Q: The target is a Cyanovirin-N domain-containing protein from Sordariomycetes.

Target sequence: MKAGNFFLSALSLAANLYTTKAADCGGYGVGSDSIGACTDRTGNYKDREIFCTTLVGQGNWKRTCQNGRNSGKCHFEYQGPGMPQQMCWDAYENIINQCFNHQNGGGYHYGTWSLNGHWFAIDRCSA

Starting minibinder sequence: MKLTPEQREKAKRILKGFLRLAEIELSDEEIDELISKAEPVDDNGQYVVRFRHDGKRYRVYMGVQ

In silico complex, binder last:
């Protein structure tokens, strides 16, 4: 951290800062609604490609998903001073791989990832 | 409830993430109370909290492992 190995850690931290930070995964339901049917891992990867290439440098944004099941009820969101492209790739990889990588439709429905004032989210169940 | 301190902090982040996405404001005290009442859902470290807001009943599932 701030001890005597920060020179060695600086190179390692730069290489691992985005890919080693875990995402936070959740699901939700309202009333008697099932939590299934919201998840779509393949759709999330297609939308990551779109948003991480078209929204570079933009601050606070929210976009309706364009791909996958229930895309009209789904959004990607970033909050921060300006979206760094490589961080976008890695944040959403962590979210998608950790939160939307379930074999059945009963997996998580949203995931978030944050680092140093940048906050990324996918919510596939928004109304 | 038997969440470790690390699991409790992860659960709070997950719940706050949902609240932020849903644009629901709860105080830190309300959040802590909900987390203290979290119930396990399965053996895989998933927990659920339940609350009412604006006449709707919410269930938030949190993977805290």
């Amino acid at each position: 951290m701030k001890a005597g190995n920060f020179f060695l850690s600086a190179l390692s931290l730069a290489a691992n800062l985005y890919t080693t930070k875990a995402a936070d995964c959740g699901g939700y339901g309202v009333g008697s609604d099932s939590i299934g049917a919201c998840t779509d891992r393949t759709g999330n990867y297609k939308d990551r490609e779109i948003f991480c290439t078209t929204l570079v440098g933009q601050g606070n944004w929210k976009r309706t998903c364009q791909n996958g099941r229930n895309s009209g009820k789904c959004h990607f969101e970033y909050q921060g001073p300006g979206m760094p492209q490589q961080m976008c790739w890695d944040a959403y990889e962590n979210i998608i791989n950790q939160c939307f990588n379930h074999q059945n439709g009963g997996g998580y429905h949203y995931g978030t990832w944050s680092l140093n004032g940048h906050w990324f989210a996918i919510d596939r169940c928004s109304a | 409830m038997k969440l470790t301190p690390e699991q409790r902090e992860k659960a709070k982040r997950i719940l706050k993430g949902f609240l932020r996405l849903a644009e629901i404001e709860l105080s830190d005290e309300e959040i802590d109370e909900l987390i203290s009442k979290a119930e396990p859902v399965d053996d895989n470290g998933q927990y659920v909290v339940r609350f009412r807001h604006d006449g709707k009943r919410y269930r938030v599932y949190m993977g805290v492992q």

A: All structures and outcomes here are computed rather than measured, with each change in binding reflecting how a structure prediction model scores that variant's interface.

Q: The first trial is F18Q+Q46F, in the binder's first helix and first strand. What happens?

A: Predicted affinity falls sharply. In the starting design, binder Phe18 rests against target Tyr28 and Tyr110, while binder Gln46 only grazes target Tyr108. The variant cannot be placed reliably. Losing an aromatic ring beside the tyrosines is a plausible cause, but either mutation could be responsible. The starting design remains the baseline.

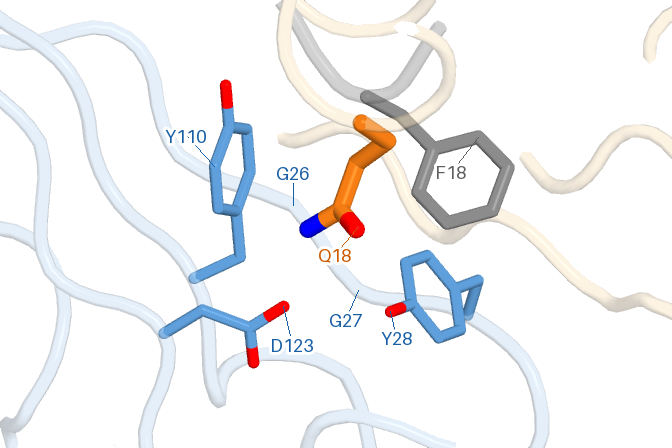
F18Q near target Tyr28 and Tyr110, with the old side chain gray, the new one orange and target residues blue. Each close-up shows one of several predicted models, with close polar atoms joined by dashes; the description keeps to bonds found in a majority of the models.

Q: What about R13D, in the first helix?

A: It is predicted to bind worse and is dropped. Binder Arg13 forms a salt bridge with target Asp24. The variant's position is uncertain, but aspartate would presumably turn that attraction into repulsion between negative charges.

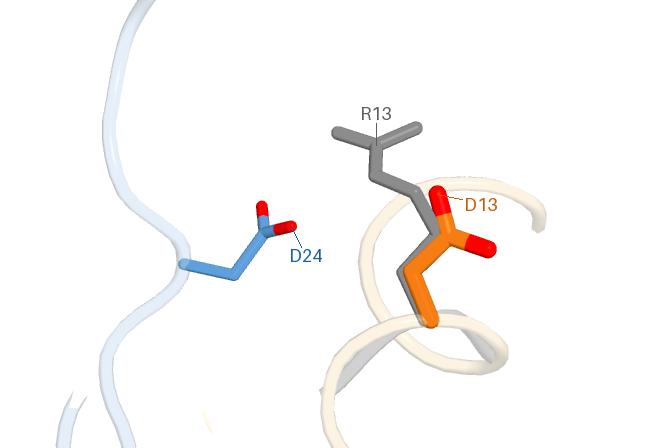
R13D beside target Asp24, with the variant laid onto the baseline's pose.

Q: How does R20K+V60R fare?

A: The modelled interaction gets much weaker, so neither mutation is kept. In the binder's first helix, Arg20 hydrogen-bonds to target Gln79 and lies against it and Trp119. On the binder's second strand, Val60 lightly brushes target Gly27, Tyr28 and Tyr110. No dependable arrangement emerges for the variant. Lysine lacks arginine's flat, hydrogen-bonding tip, and a long charged residue may fit poorly at position 60, but these effects cannot be separated.

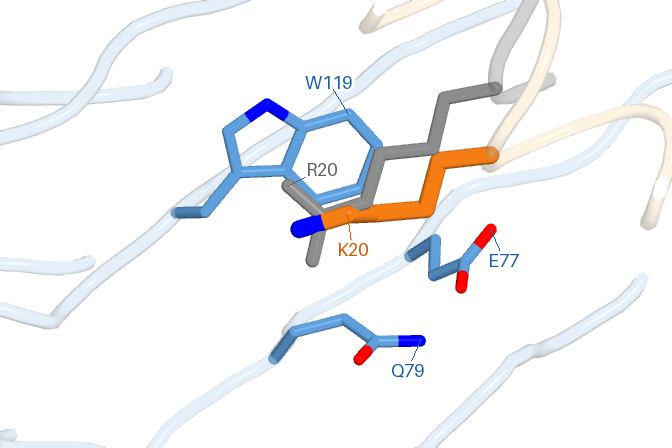
R20K with target Glu77, Gln79 and Trp119.

Q: And V60S on its own?

A: It is inferior by the score, and valine stays. Although binder Val60 makes only marginal contact with the target, the serine variant has no reliable placement. Valine favors strand structure and offers a small nonpolar surface near the target's tyrosines, and serine may give up both advantages.

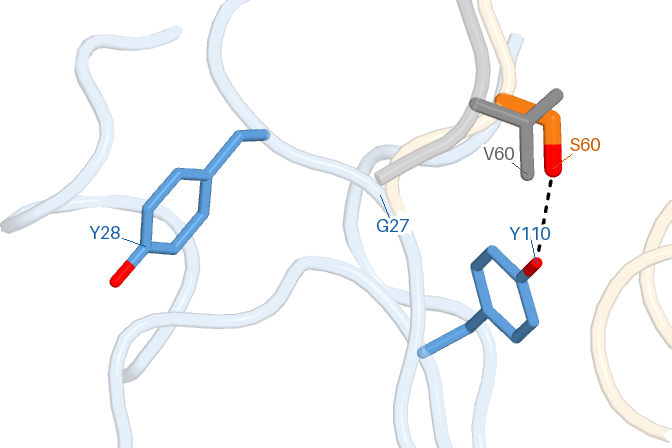
V60S near target Gly27, Tyr28 and Tyr110.

Q: What does R59N do, next door on that strand?

A: Predicted affinity drops steeply, leaving the baseline unchanged. Binder Arg59 lies against target Gly29, pairs with it backbone to backbone, and hydrogen-bonds to the backbone of target Gly31 and Asp33. The new contacts are uncertain, but asparagine is probably too short to reach that target loop.

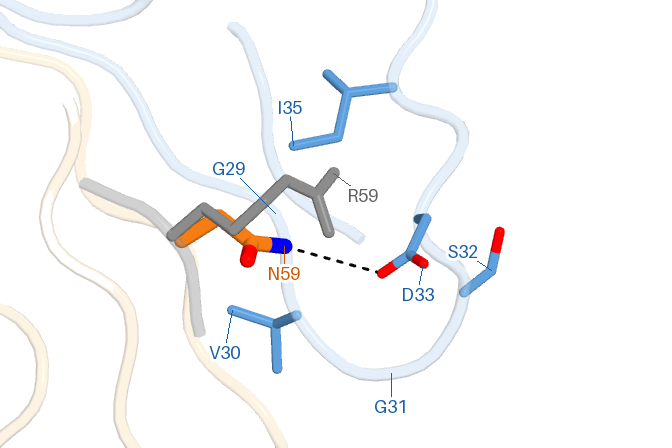
R59N with target Gly29, Gly31 and Asp33.

Q: Back in the first helix, what comes of L21F?

A: The variant is predicted to bind far worse and is set aside. Binder Leu21 nestles against target Tyr110, Trp119 and Asp123, whereas phenylalanine yields no trustworthy complex. Both side chains are hydrophobic, which suggests that size and shape matter here too.

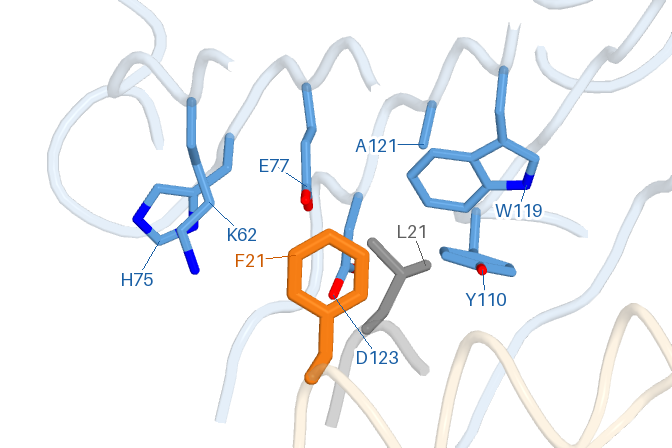
L21F among target residues including Tyr110, Trp119, Ala121 and Asp123.

Q: What about I14V, in the same helix?

A: Predicted affinity rises greatly, and this becomes the baseline. Binder Val14 keeps the contacts of isoleucine, sitting against target Asp24, Cys25 and Tyr110 with a backbone hydrogen bond to Tyr110. Farther along, binder Leu21 gains contact with target Ala121. Trimming a carbon may let the helix settle more snugly, though that small contact change does not fully explain so large a gain.

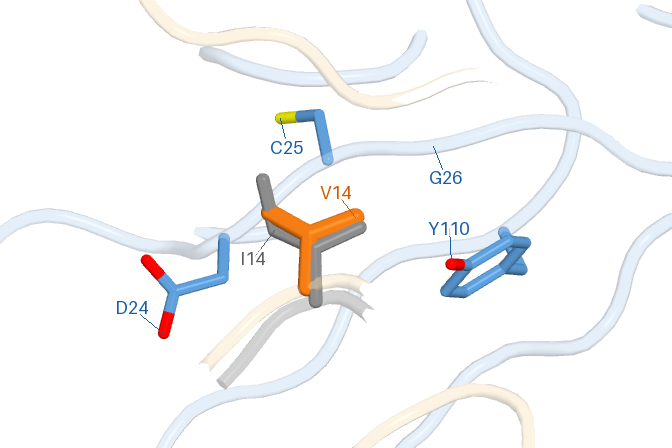
I14V with target Asp24, Cys25, Gly26 and Tyr110.

Q: With Val14 in place, what does E29A+N44E do?

A: The modelled interaction is about the same, and the pair is not carried forward. Binder position 29 is in the second helix and position 44 is in a loop. Neither has a consistent target contact before or after, which probably explains why changing their charges matters so little.

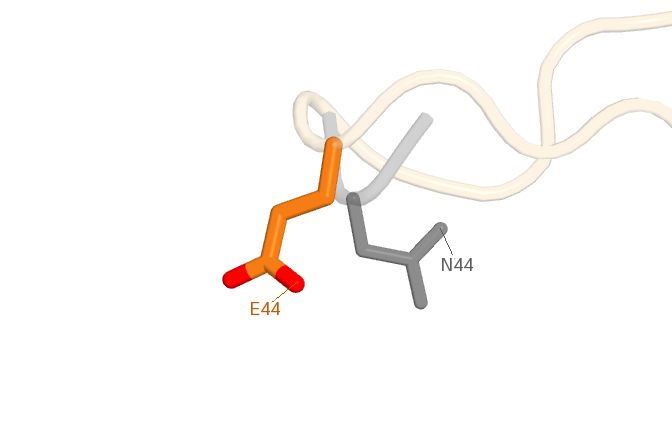
N44E, with no target residue close enough to draw.

Q: How does V60F turn out?

A: It is far inferior by the score, so the baseline holds. The light contact of binder Val60 with target Gly27, Tyr28 and Tyr110 gives way to an unresolved binding position. Together with the serine result, this suggests a spot suited to a compact nonpolar residue, with too little room for a ring.

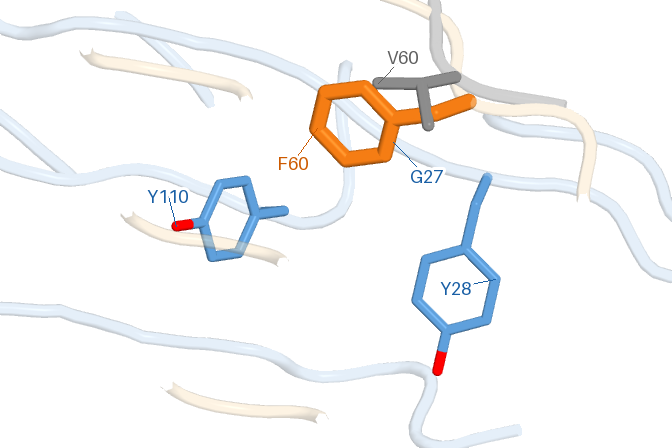
V60F beside target Gly27, Tyr28 and Tyr110.

Q: What about D42N+V64T, both in binder loops?

A: Predicted affinity is essentially unchanged, and neither is adopted. The old and new residues make no lasting contact with the target. Elsewhere, binder Val14 loses its packing against target Asp24 and Tyr110, as does binder Gln46 against target Tyr108. The contacts do not explain why these losses carry no clear cost.

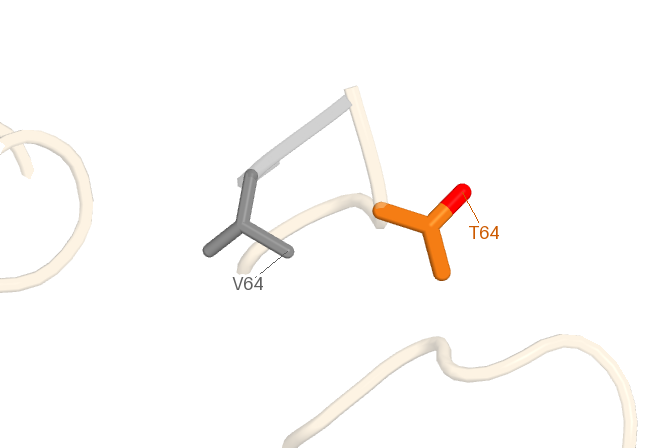
V64T, with the old binder laid onto the new pose and no target residue near enough to draw.

Q: What happens with Y58D, on the second strand?

A: The modelled interaction weakens greatly, and tyrosine is retained. Binder Tyr58 leans on target Val30, while aspartate only skims target Gly29 and Val30. The backbone hydrogen bond between binder Arg57 and target Gly31 also disappears. The ring likely covers the nonpolar valine and helps hold this end of the strand pairing together.

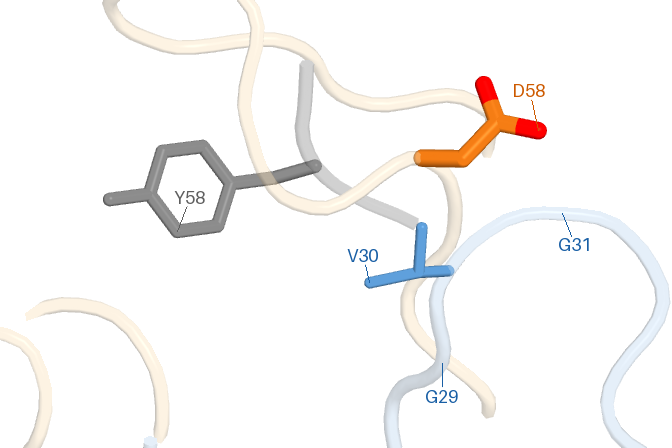
Y58D with target Gly29, Val30 and Gly31.

Q: And Y61A+G63N, farther along the strand?

A: This pair is predicted to bind much worse and is discarded. Binder Tyr61 and Gly63 make backbone hydrogen bonds to target Gly27 and Cys25 respectively, and the tyrosine also lies against target Gly27 and Ile35. The variant's placement is unreliable. Alanine favors strands less than tyrosine does, and asparagine adds bulk where there is no side chain, so either might disturb the pairing.

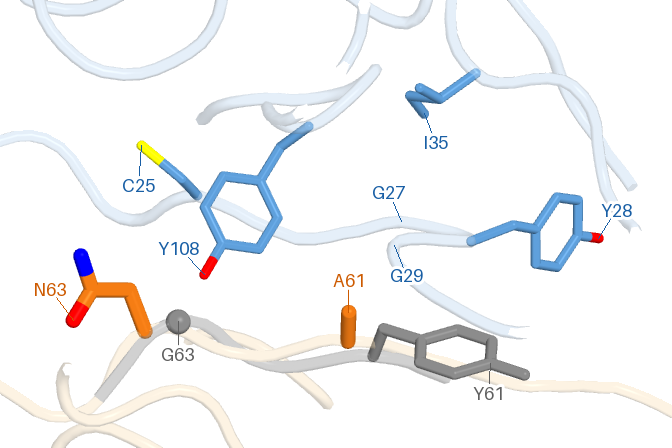
Y61A+G63N near target Cys25, Gly27, Ile35 and Tyr108.

Q: What is the result of G17Q+R59L?

A: Predicted affinity falls a long way, and the baseline stands. Binder Gly17, in the first helix, sits just within reach of target Tyr110, Thr112 and Trp119, so glutamine may crowd them. Leucine's side chain cannot reproduce the hydrogen bonds from binder Arg59 to target Gly31 and Asp33. With both changed and no credible bound structure, the blame cannot be assigned.

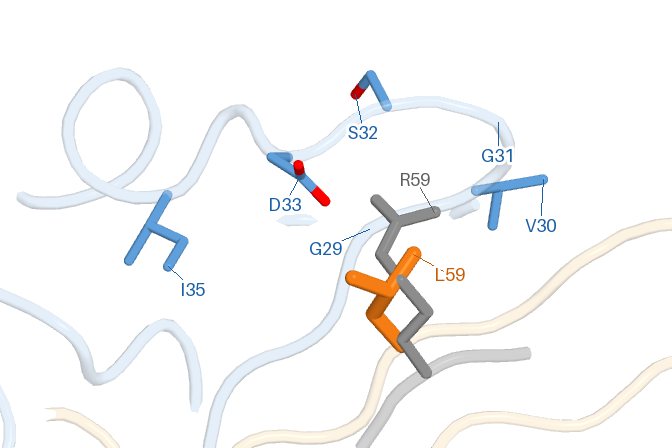
R59L with target Gly29, Gly31 and Asp33.

Q: How about Q46T+G63N?

A: The modelled interaction gets weaker, so both are left behind. Binder Thr46 hydrogen-bonds to target Tyr108, replacing glutamine's packing there. Binder Asn63 keeps the backbone bond to target Cys25 and also touches and hydrogen-bonds to Tyr108. These contacts do not account for the decline, although new hydrogen bonds need not help when the same groups could bond to water.

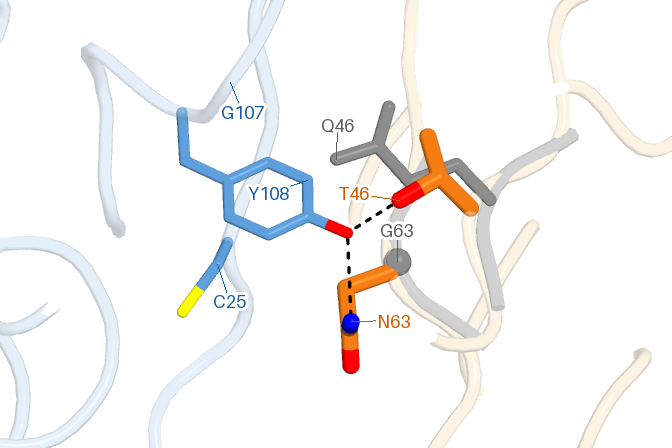
Q46T+G63N with target Cys25, Gly107 and Tyr108.

Q: What does L21P+V60M give?

A: It gives a design that is far inferior by the score and is not kept. In the baseline, binder Leu21 fits against target Tyr110, Trp119, Ala121 and Asp123, with binder Val60 at the edge of target Gly27, Tyr28 and Tyr110. The new contacts cannot be trusted. Proline may distort the helix and methionine may be too long for position 60, but this trial isolates neither.

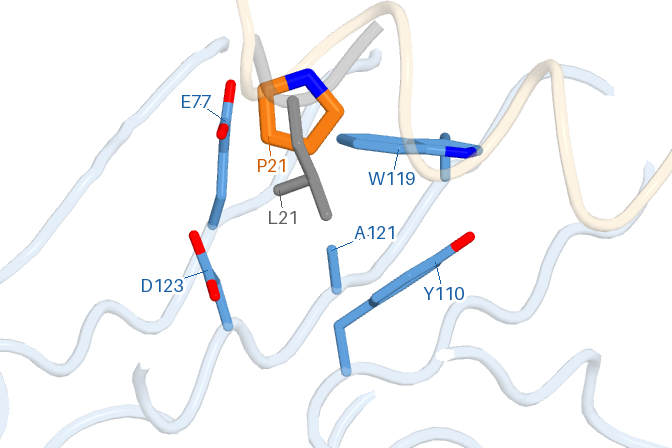
L21P laid onto the baseline's pose, near target Tyr110, Trp119, Ala121 and Asp123.

Q: What about E23R+R52K, in a binder loop and the first strand?

A: The variant is predicted to bind better, and both mutations join I14V in the baseline. Binder Glu23 has no regular partner on the target, but Arg23 forms a salt bridge with target Glu77. Binder position 52 makes no sustained target contact as arginine or lysine. The charge reversal near an acidic residue is a plausible explanation, though it is not tested alone.

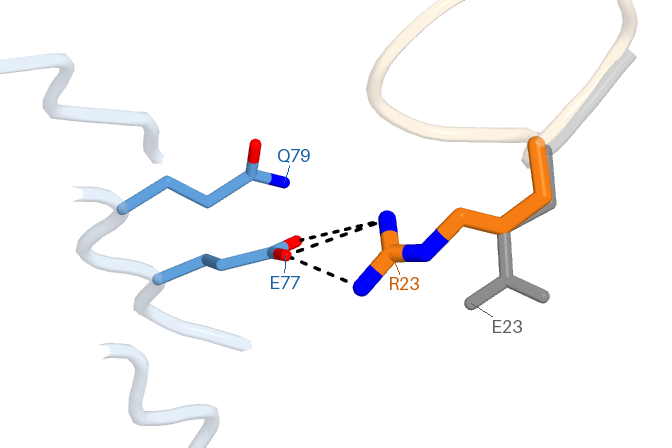
E23R with target Glu77 and Gln79.

Q: How does L21N fare on that baseline?

A: Predicted affinity plunges, so leucine stays. Binder Leu21 contacts target Tyr110, Trp119, Ala121 and Asp123, and the asparagine variant finds no convincing position. A polar amide probably suits this largely nonpolar patch poorly. Alongside the phenylalanine and proline variants, this points to a preference for a medium-sized, helix-friendly hydrophobic residue.

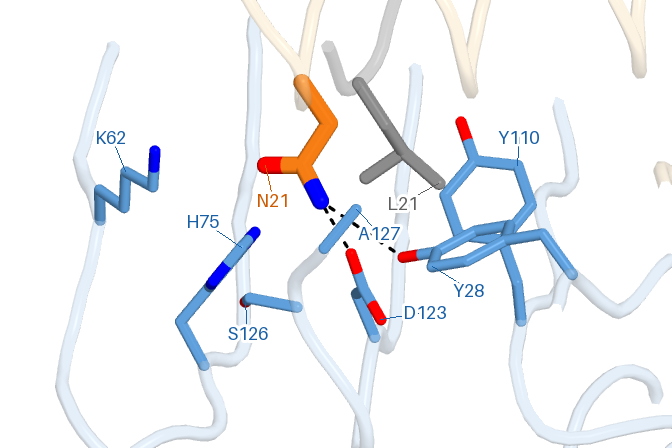
L21N with target residues including Tyr28, Tyr110 and Asp123.

Q: What happens with Y61T?

A: The modelled interaction is about as strong as before, and the baseline keeps tyrosine. Binder Thr61 preserves the backbone hydrogen bond and packing with target Gly27 but loses target Ile35. The ring therefore seems dispensable, at least when its replacement is a good strand former such as threonine.

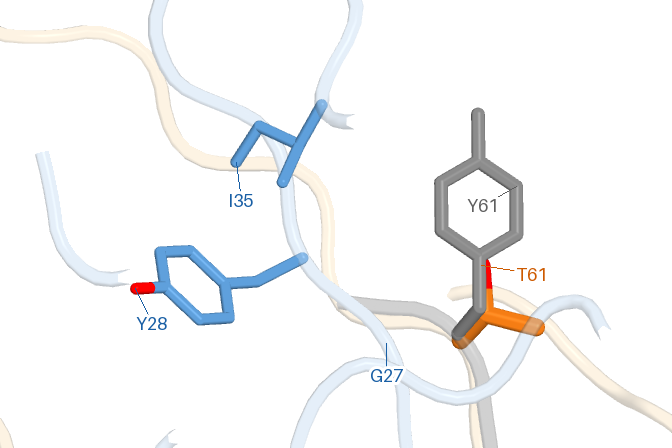
Y61T beside target Gly27, Tyr28 and Ile35.

Q: And R57V, on the same strand?

A: It is roughly level by the score and is not adopted. Binder Val57 makes the same backbone hydrogen bond to target Gly31 as arginine does. That bond does not involve the side chain, which likely explains the tolerance.

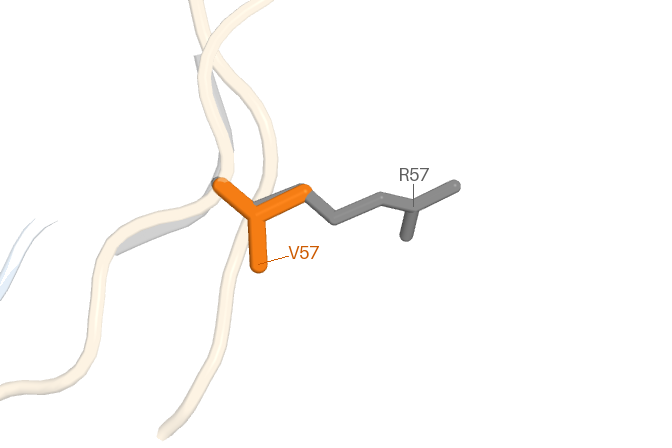
R57V, with no target residue close enough to be shown.

Q: Which design is best overall?

A: The one carrying I14V+E23R+R52K, which is predicted to bind far better than the start and has a confidently modelled interface.

Its sequence is: MKLTPEQREKAKRVLKGFLRLARIELSDEEIDELISKAEPVDDNGQYVVRFKHDGKRYRVYMGVQ

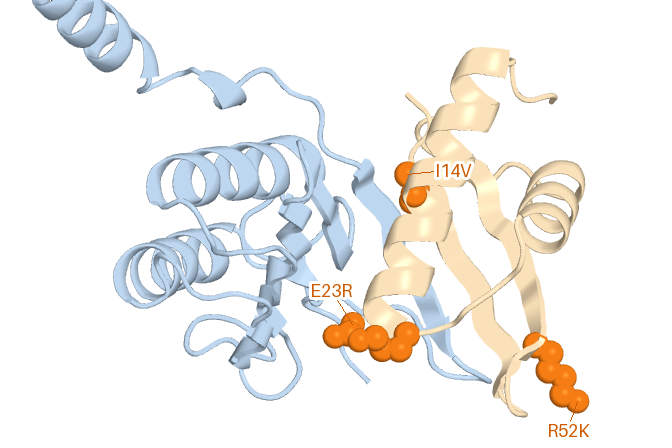
The whole final complex, with the target pale blue, the binder pale orange and the side chains that differ from the start as orange spheres.

Q: What does this target want from a binder?

A: The predictions favor a strand paired with the target's backbone, alongside a helix covering its aromatic surface. On the strand, binder positions 57, 59, 61 and 63 hydrogen-bond to target Gly31, Gly29, Gly27 and Cys25. Binder positions 57 and 61 tolerate valine and threonine respectively. Their neighbors appear more selective: tyrosine at 58 to cover target Val30, arginine at 59 to reach the target loop, and compact, nonpolar valine at 60.

On the helix, the predictions favor closely fitting hydrophobic residues, with binder Val14 and Leu21 around target Tyr110. Binder Gly17, Phe18 and Arg20, like Gly63 on the strand, look worth keeping, though that evidence comes only from paired mutations. Positive charges suit the target's acidic sites, with binder Lys10 and Arg13 at target Asp24, and binder Arg23 at target Glu77.

The predictions argue against aspartate at binder positions 13 and 58, a shortened side chain at 59, and bulky rings or polar replacements at 21 and 60.